Fitting an antibody to a charged face of cytidine deaminase

The site on this bacterial cytidine deaminase poses an awkward chemical problem. Lysines, an arginine and glutamates crowd along a helix, beside loops that offer backbone groups and a little hydrophobic surface. A binder that covers these charges has to make up for the water it displaces.

The target sequence is: MNKEWKRLYEEAMSVLNPHDVSNKMWVGSVASAVLTKKGNIYKGICIDTDGSIGMCAERNALSTMLTYGESEITKVVSVYKDGNIIPSCGICREFMMHLGGDVENIEILLDKEGRTTRLIDLMPEYPRHK

The starting antibody Fv is: VH: DVQLQESGPSLVKPSQTLSLTCSVTGDPINGYEWSWIRKFPGNRLEYMGYVFGTGTTSYNPSLKSRISITRDTSKNQYYLDLNSVTTEDTATYYCANHLLTYWGQGTLVTVSA VL: DIVLTQSPATLSVTPGNSVSLSCRASQSDDIAIHWYQQKSHESPRLLIKFDSELVSGIPSRFSGSGSGTDFTLSINSVETEDFGMYFCQQNDEDQRTFGGGTKLEIK

This is the structural model for those sequences.
């Protein structure tokens, strides 16, 4: 993968630490980093609970980004606890489609070799209206 | 803050196994990569390898026949075993985290008869 | 294998002058260079990551630059606390390597 993707991957890895918070909550099986159009990086970890209340790593990172007033991203990487790259889940894909800017062309890293795809290419038959 | 501390013998005889412990405080070691690096007397640094929090390892090819890096998440420690040492393995050994941003203070290990 | 060659091996400087330390990579394929300082009896300290990103808490007189195979650590107005060893480093999963180091010493 190229240097910019390596940086994003390392930022996600910097917070990837699976552990229990309590007997009802465990965190960090997935970490994610997003690159904004302005060049800033936000990162987040997934949150899991017994009650099906959760937060994906991507939405955690994006919530922080939105809190600081940015709404456009160009790249996203998500890393599983074994160090392997995984694509975002369907909820996170849909969430990203609602961001600002050129959301269809958000790049998603697929593996450590540097394969990428566009967000829209992970959403076949996505409803579009003109 | 994350803190790392090396411990183990300061003197090892040739042909023995060098065994070191890194004790980590401030964060669980269940994630991340946990590294061993050494500095030889001529100020040359060598990256030795890592153990990932899930137990996966990666070793410097020059060492992979002799090295083992393991961890014990219940003790929040990870370990270096270097087999069949020679005087050329005399170095200061460091443990360090991912991206090498937190380092232990280092422990000098001398290999001599 | 990616080999990092640092030059010069030793650099003598009078405090107050500026210096540049060189790190050359054997391969050009989008490698990222990190810079470390190690003073006597201390552990290495990260100064610069990803070629040019200054680490929080590091004085602004330190800067990094370069691309491809040629990378530079610059120190504007060297201070007496800056003397010691400087290493460049690159991360690849099985080929994480350090340069041979540059010793910065008082002239």
């Amino acid at each position: 993968m190229n240097k910019e993707w390596k940086r994003l991957y390392e930022e996600a890895m910097s917070v990837l630490n699976p552990h229990d918070v309590s007997n009802k909550m465990w965190v960090g099986s997935v970490a994610s980093a997003v690159l904004t159009k302005k060049g800033n990086i936000y990162k987040g970890i997934c949150i899991d609970t017994d009650g099906s209340i959760g937060m994906c790593a991507e939405r955690n990172a994006l919530s922080t980004m939105l809190t600081y007033g940015e709404s456009e991203i160009t790249k996203v990487v998500s890393v599983y606890k074994d160090g392997n790259i995984i694509p975002s889940c369907g909820i996170c894909r849909e969430f990203m489609m609602h961001l600002g800017g050129d959301v269809e062309n958000i790049e998603i890293l697929l593996d450590k070799e540097g394969r990428t795809t566009r967000l829209i290419d992970l959403m076949p038959e996505y409803p579009r209206h003109k | 803050d994350v803190q790392l501390q090396e411990s183990g013998p300061s003197l090892v005889k040739p042909s023995q196994t060098l065994s070191l412990t890194c004790s980590v405080t401030g964060d669980p070691i269940n994630g991340y990569e946990w590294s061993w690096i050494r500095k030889f007397p001529g100020n040359r640094l060598e990256y030795m390898g890592y153990v990932f929090g899930t137990g996966t390892t990666s070793y410097n090819p020059s060492l992979k026949s002799r090295i083992s890096i393991t961890r014990d998440t219940s003790k929040n420690q990870y370990y270096l075993d270097l087999n069949s040492v020679t005087t050329e393995d005399t170095a200061t050994y460091y443990c360090a985290n991912h991206l090498l941003t937190y380092w232990g203070q280092g422990t000098l290990v001398t290999v001599s008869a | 294998d990616i080999v990092l060659t640092q030059s010069p091996a030793t650099l003598s400087v009078t405090p107050g002058n500026s210096v540049s330390l060189s790190c050359r990579a054997s391969q050009s394929d989008d490698i990222a260079i990190h810079w470390y300082q190690q003073k006597s009896h201390e552990s290495p300290r990260l100064l610069i990551k990803f070629d040019s990103e200054l680490v929080s808490g590091i004085p602004s007189r330190f800067s990094g630059s370069g691309s491809g195979t040629d990378f530079t650590l610059s120190i504007n107005s060297v201070e007496t606390e800056d003397f010691g060893m400087y290493f460049c480093q690159q991360n690849d999963e099985d080929q994480r390597t350090f340069g041979g180091g540059t010793k910065l010493e008082i002239k």

All structures and outcomes here come from computational prediction, and none has been confirmed by experiment. Numbering is sequential along each chain. Binder residues carry VH or VL, and residues without a chain label belong to the target. Each step applies swaps to the parent, the best design so far.

1. If we swap N to G at position 30 and L to K at 99 in VH, with D to N at 29 and I to V at 31 in VL, the binder is predicted to bind far worse. In the parent, VH N30 rests on P18 and hydrogen-bonds to its backbone, which needs a side chain that glycine lacks. The variant has no reliable pose, however, and we cannot single out one swap.

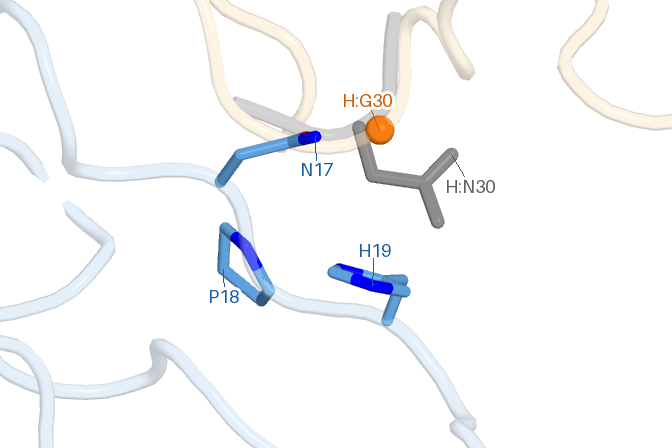
N to G at VH position 30 near target N17, P18 and H19, with the old side chain gray, the new orange and target residues blue. Here and below, any dashes link polar atoms that lie close in one sampled model; the text goes by what most predictions agree on, which may be fewer bonds.

2. Due to E to V at position 93 of VL, the modeled interaction is undermined. The glutamate only grazes K112, and the valine variant cannot be placed with confidence. Losing an acid near a lysine may matter, but so faint a contact explains little.

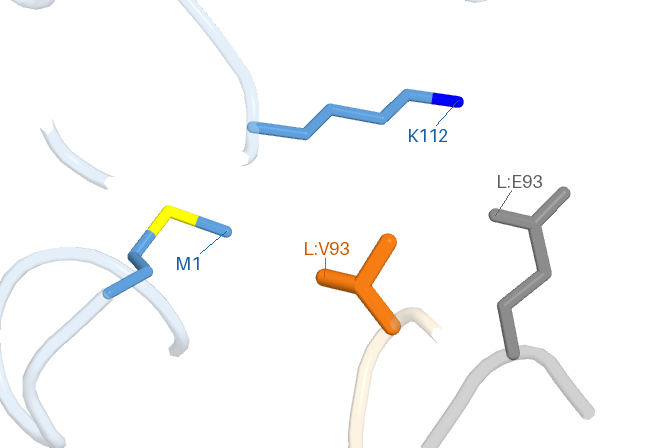
E to V at VL position 93, with target M1 and K112.

3. When we model G to V at position 31 and F to L at 52 in VH, with E to T at 53 and V to M at 55 in VL, the complex is greatly destabilized. The parent's VH G31 backbone bonds to N17, VH F52 lies against M13, D82 and G83, and VL E53 forms a salt bridge with R7. Several contacts are at risk together, and no trustworthy pose emerges.

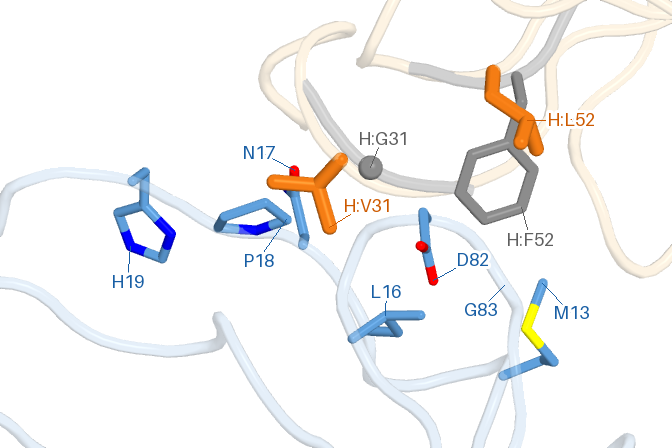
F to L at VH position 52 and G to V at 31, laid onto the parent's pose, near target M13, N17 and D82.

4. The variant with G to T at position 31 and F to Y at 52 in VH, plus D to E at 30 and E to Q at 53 in VL, is expected to bind far worse. Its placement is too uncertain to read. Like step 3, it replaces the glycine beside N17 and neutralizes the partner of R7, making both suspects without isolating either.

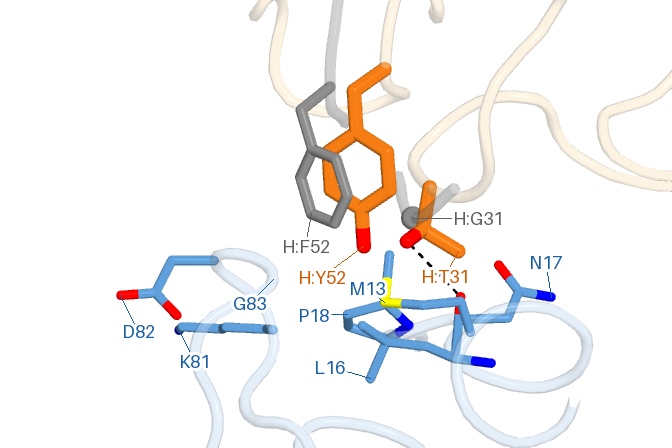
F to Y at VH position 52 and G to T at 31, near target M13, N17 and D82.

5. If we swap I to Y at position 31 of VL, binding is expected to be much weaker. The isoleucine holds K3 through its backbone, and with tyrosine the pose becomes unreliable. Perhaps the large ring disturbs the loop that presents that backbone.

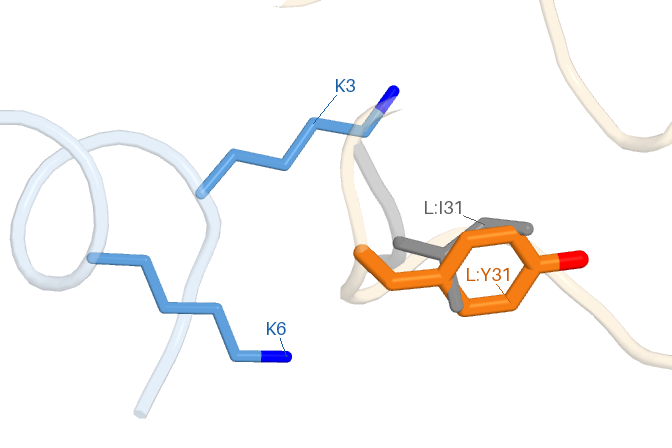
I to Y at VL position 31, with target K3 and K6.

6. Due to F to Y at position 50 of VL, the predicted interaction is reinforced. Phenylalanine lies against K6, R7 and E10. Tyrosine stays on R7 and hydrogen-bonds to E10, so its hydroxyl plausibly gives a covered carboxylate a partner. VL A32 eases off K3, and VL E53 no longer sits close to the like charge of E11. This becomes the parent.

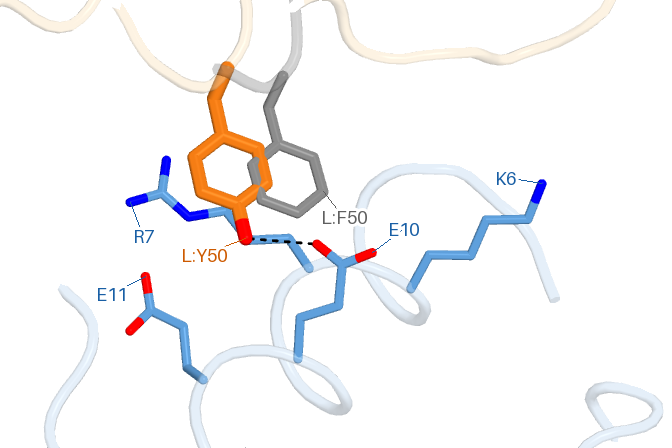
F to Y at VL position 50, with target K6, R7, E10 and E11.

7. When G to I at position 31 of VH and D to W at 30 of VL are modeled, the complex is severely destabilized. No dependable pose remains. Both swaps add bulk at contact points, beside N17 and K3 respectively, and the second also removes an acid next to a lysine.

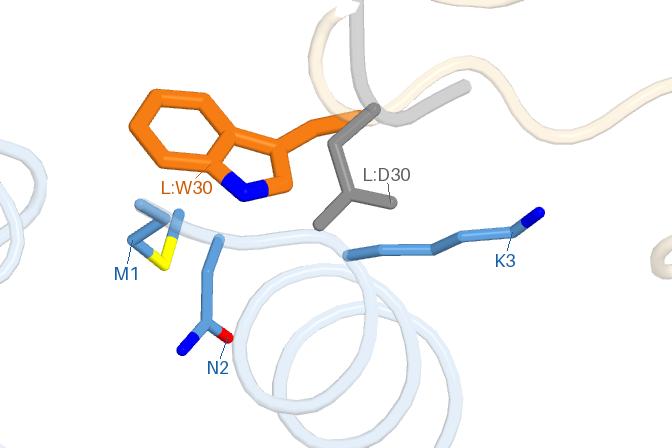
D to W at VL position 30, with target M1, N2 and K3.

8. A variant with D to N at position 27, Y to E at 32 and H to T at 98 in VH, plus Y to N at 50 in VL, is predicted to bind far worse. In the parent, VH Y32 runs along S14 through N17, VH H98 touches S14, and VL Y50 engages R7 and E10. Removing all these rings may cost too much surface, though there is no credible pose to check.

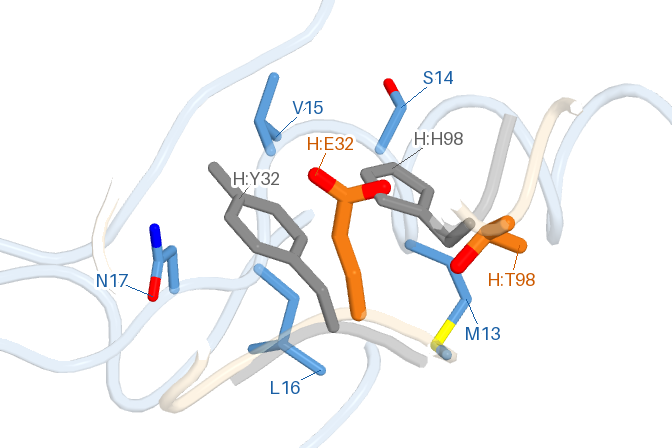
Y to E at VH position 32 and H to T at 98, beside target M13 through N17.

9. If Y to L at position 50 of VL is made alone, predicted binding falls sharply and the pose is uncertain. Leucine offers neither a hydroxyl for E10 nor a flat face for R7. Since phenylalanine supports a pose here, the aromatic ring itself seems to matter.

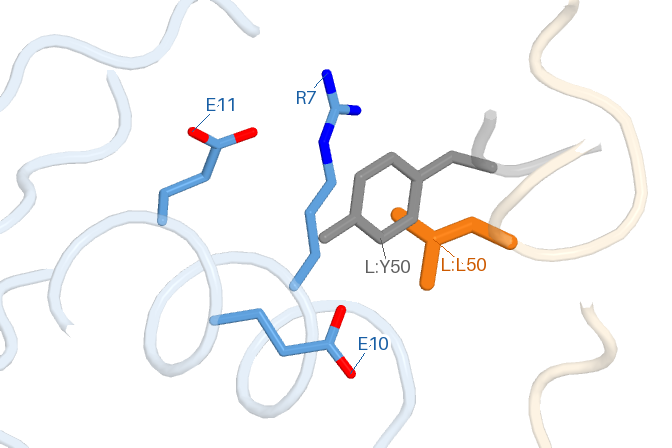
Y to L at VL position 50, with target R7, E10 and E11.

10. Due to D to T at position 27, E to L at 33 and L to G at 99 in VH, with Y to F at 50 in VL, the computed interaction is weakened. VL F50 touches R7 and E10 but cannot supply the hydrogen bond, and VH L33 loses hold of M13. VH H98 trades S14 for a bond to E10, evidently without making up the difference.

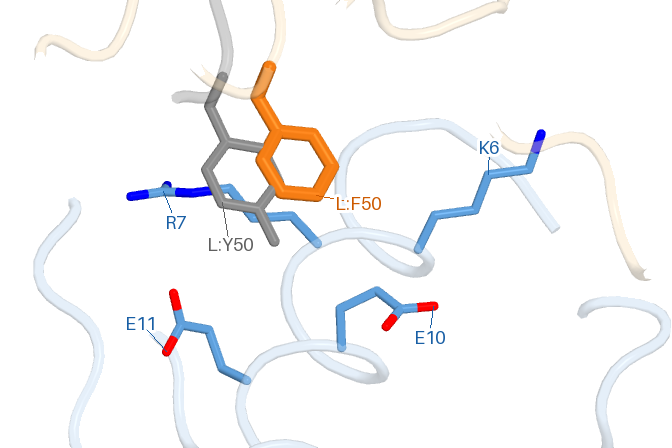
Y to F at VL position 50, with target K6, R7, E10 and E11.

11. When we model A to V at position 32, Y to F at 50, S to T at 52 and E to V at 93, all in VL, the complex is destabilized. VL V32 settles on K3 and VL V93 on K112, while VL H34 bonds to E10 and the VL D30 backbone to K6. But the tyrosine hydroxyl is gone, VH G31 releases N17, and VH Y32 leaves S14 and V15. New contacts do not guarantee a net gain.

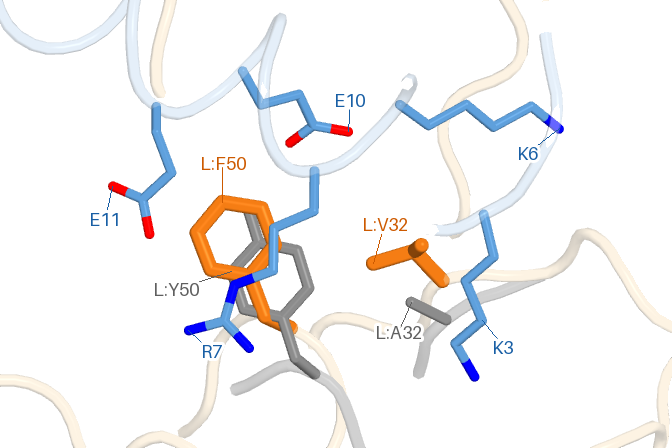
Y to F at VL position 50 and A to V at 32, near target K3, K6, R7 and E10.

12. The variant with I to Q at position 29 of VH is expected to bind about equally well. Isoleucine brushes N17, and glutamine brushes S14. Nearby, VH Y32 exchanges S14 and V15 for P18 and a hydrogen bond to the K81 backbone, while VH G31 lets go of N17. The trade appears even, and the parent stays.

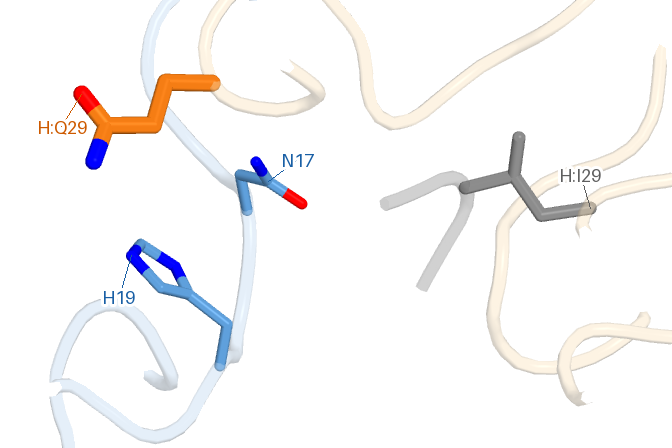
I to Q at VH position 29, with the parent laid onto the new pose, near target N17 and H19.

13. If we swap E to P at position 33, F to L at 52 and L to M at 99 in VH, with E to K at 53 in VL, the binder is predicted to bind worse. Charge reversal removes the salt bridge to R7, VL Y50 loses its bond to E10, and VH L52 keeps only D82 of the ring's contacts. A new salt bridge from VL R96 to E10 apparently cannot compensate.

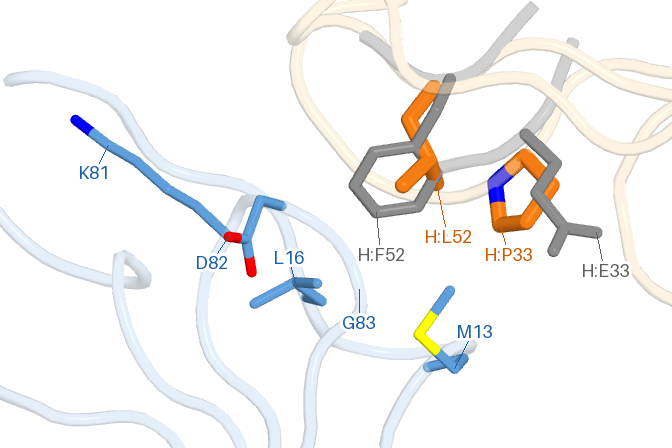
F to L at VH position 52 and E to P at 33, near target M13, L16 and D82.

14. Due to I to R at position 29 and E to L at 33, both in VH, the modeled interaction is strengthened. VH R29 only skims N17, and contact with M13 thins at VH 33. VH Y32 shifts as in step 12, and now also packs against K81. That packing may help, as may shedding an acid from a negatively charged neighborhood, but the contacts do not settle it. Both swaps carry forward.

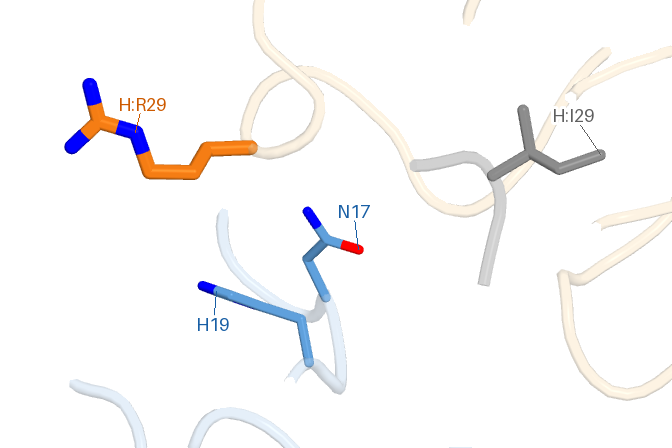
I to R at VH position 29, with the parent laid onto the new pose, near target N17 and H19.

15. When T to S at position 54 of VH and I to V at 31 of VL are modeled, the complex is essentially unaffected. Serine touches K81 more lightly than threonine, and valine preserves the backbone bond to K3. Each swap trims a methyl group that seems dispensable, and we keep the parent.

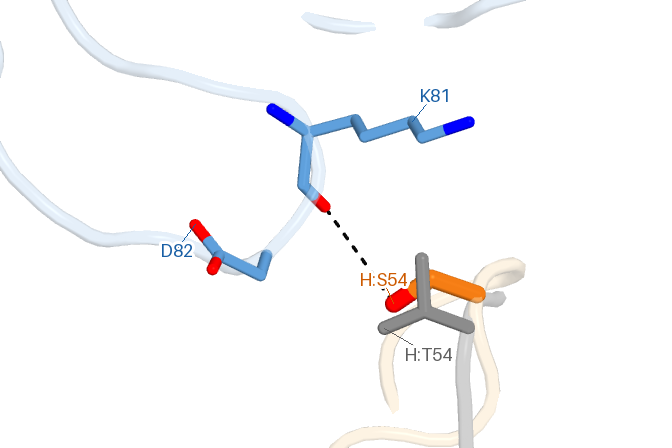
T to S at VH position 54, with target K81 and D82.

16. The variant with F to L at position 52 of VH, plus I to V at 31, A to V at 32 and E to V at 93 in VL, is predicted to bind better. VH L52 gives up M13 and G83 but keeps D82, whose backbone now bonds to VH T56. VL V31 still holds K3, VL V32 reaches K3 and K6, and VL V93 extends from Y9 to M1 and K112. The VL D30 and VL H34 bonds of step 11 return, this time with VL Y50 present. Each swap has appeared in a losing design, so context seems decisive. All are kept.

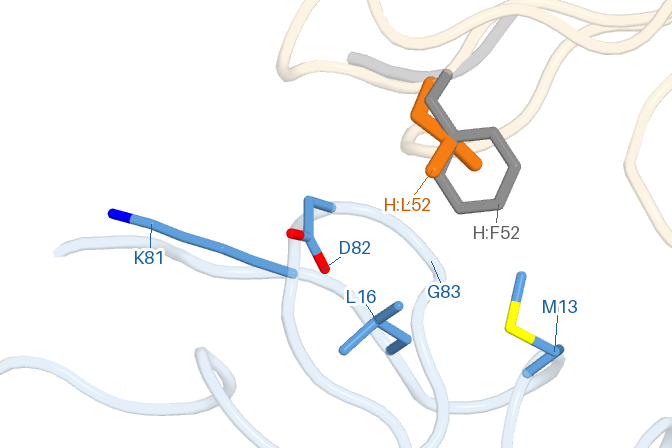
F to L at VH position 52, near target M13, L16, D82 and G83.

Step 16 gives the best design overall, with a confidently modeled interface and predicted binding far better than the start: VH: DVQLQESGPSLVKPSQTLSLTCSVTGDPRNGYLWSWIRKFPGNRLEYMGYVLGTGTTSYNPSLKSRISITRDTSKNQYYLDLNSVTTEDTATYYCANHLLTYWGQGTLVTVSA VL: DIVLTQSPATLSVTPGNSVSLSCRASQSDDVVIHWYQQKSHESPRLLIKYDSELVSGIPSRFSGSGSGTDFTLSINSVETEDFGMYFCQQNDVDQRTFGGGTKLEIK

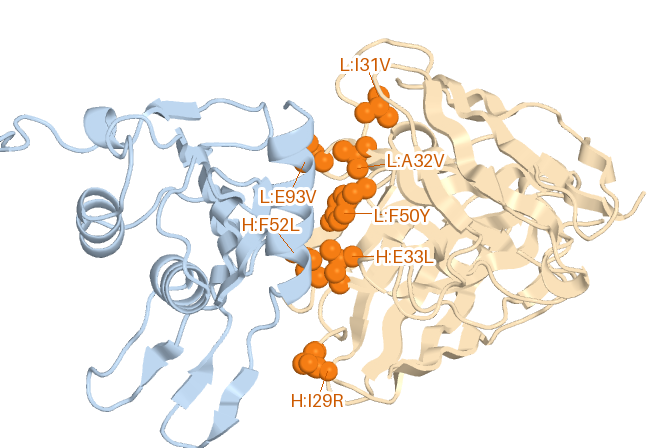
The final complex, with the target pale blue, the binder pale orange and side chains that differ from the start as orange spheres.

So what does this target want? On the charged helix, the predictions favor an aromatic ring with a hydroxyl at VL 50, lying across R7, E10 and E11 and, in the final model, bonding to E11. Polar VL H34 and VL N91 satisfy E10, while the acids VL D51, VL D92 and VL D94 pair with K3, K6 and K112. Compact valines at VL 31, 32 and 93 suit this arrangement as a group.

Along the loops, the models favor VH Y32 against L16 through P18 and K81, with small hydroxyl side chains at VH 54 and 56 meeting the backbone of K81 and D82. VH H98 covers M13 and S14.

The clearest things to avoid, by these predictions, are a bulky ring at VL 31 and loss of the ring at VL 50. Enlarging VH G31 and removing the acid at VL 53 also look risky, though both were tried only alongside other swaps.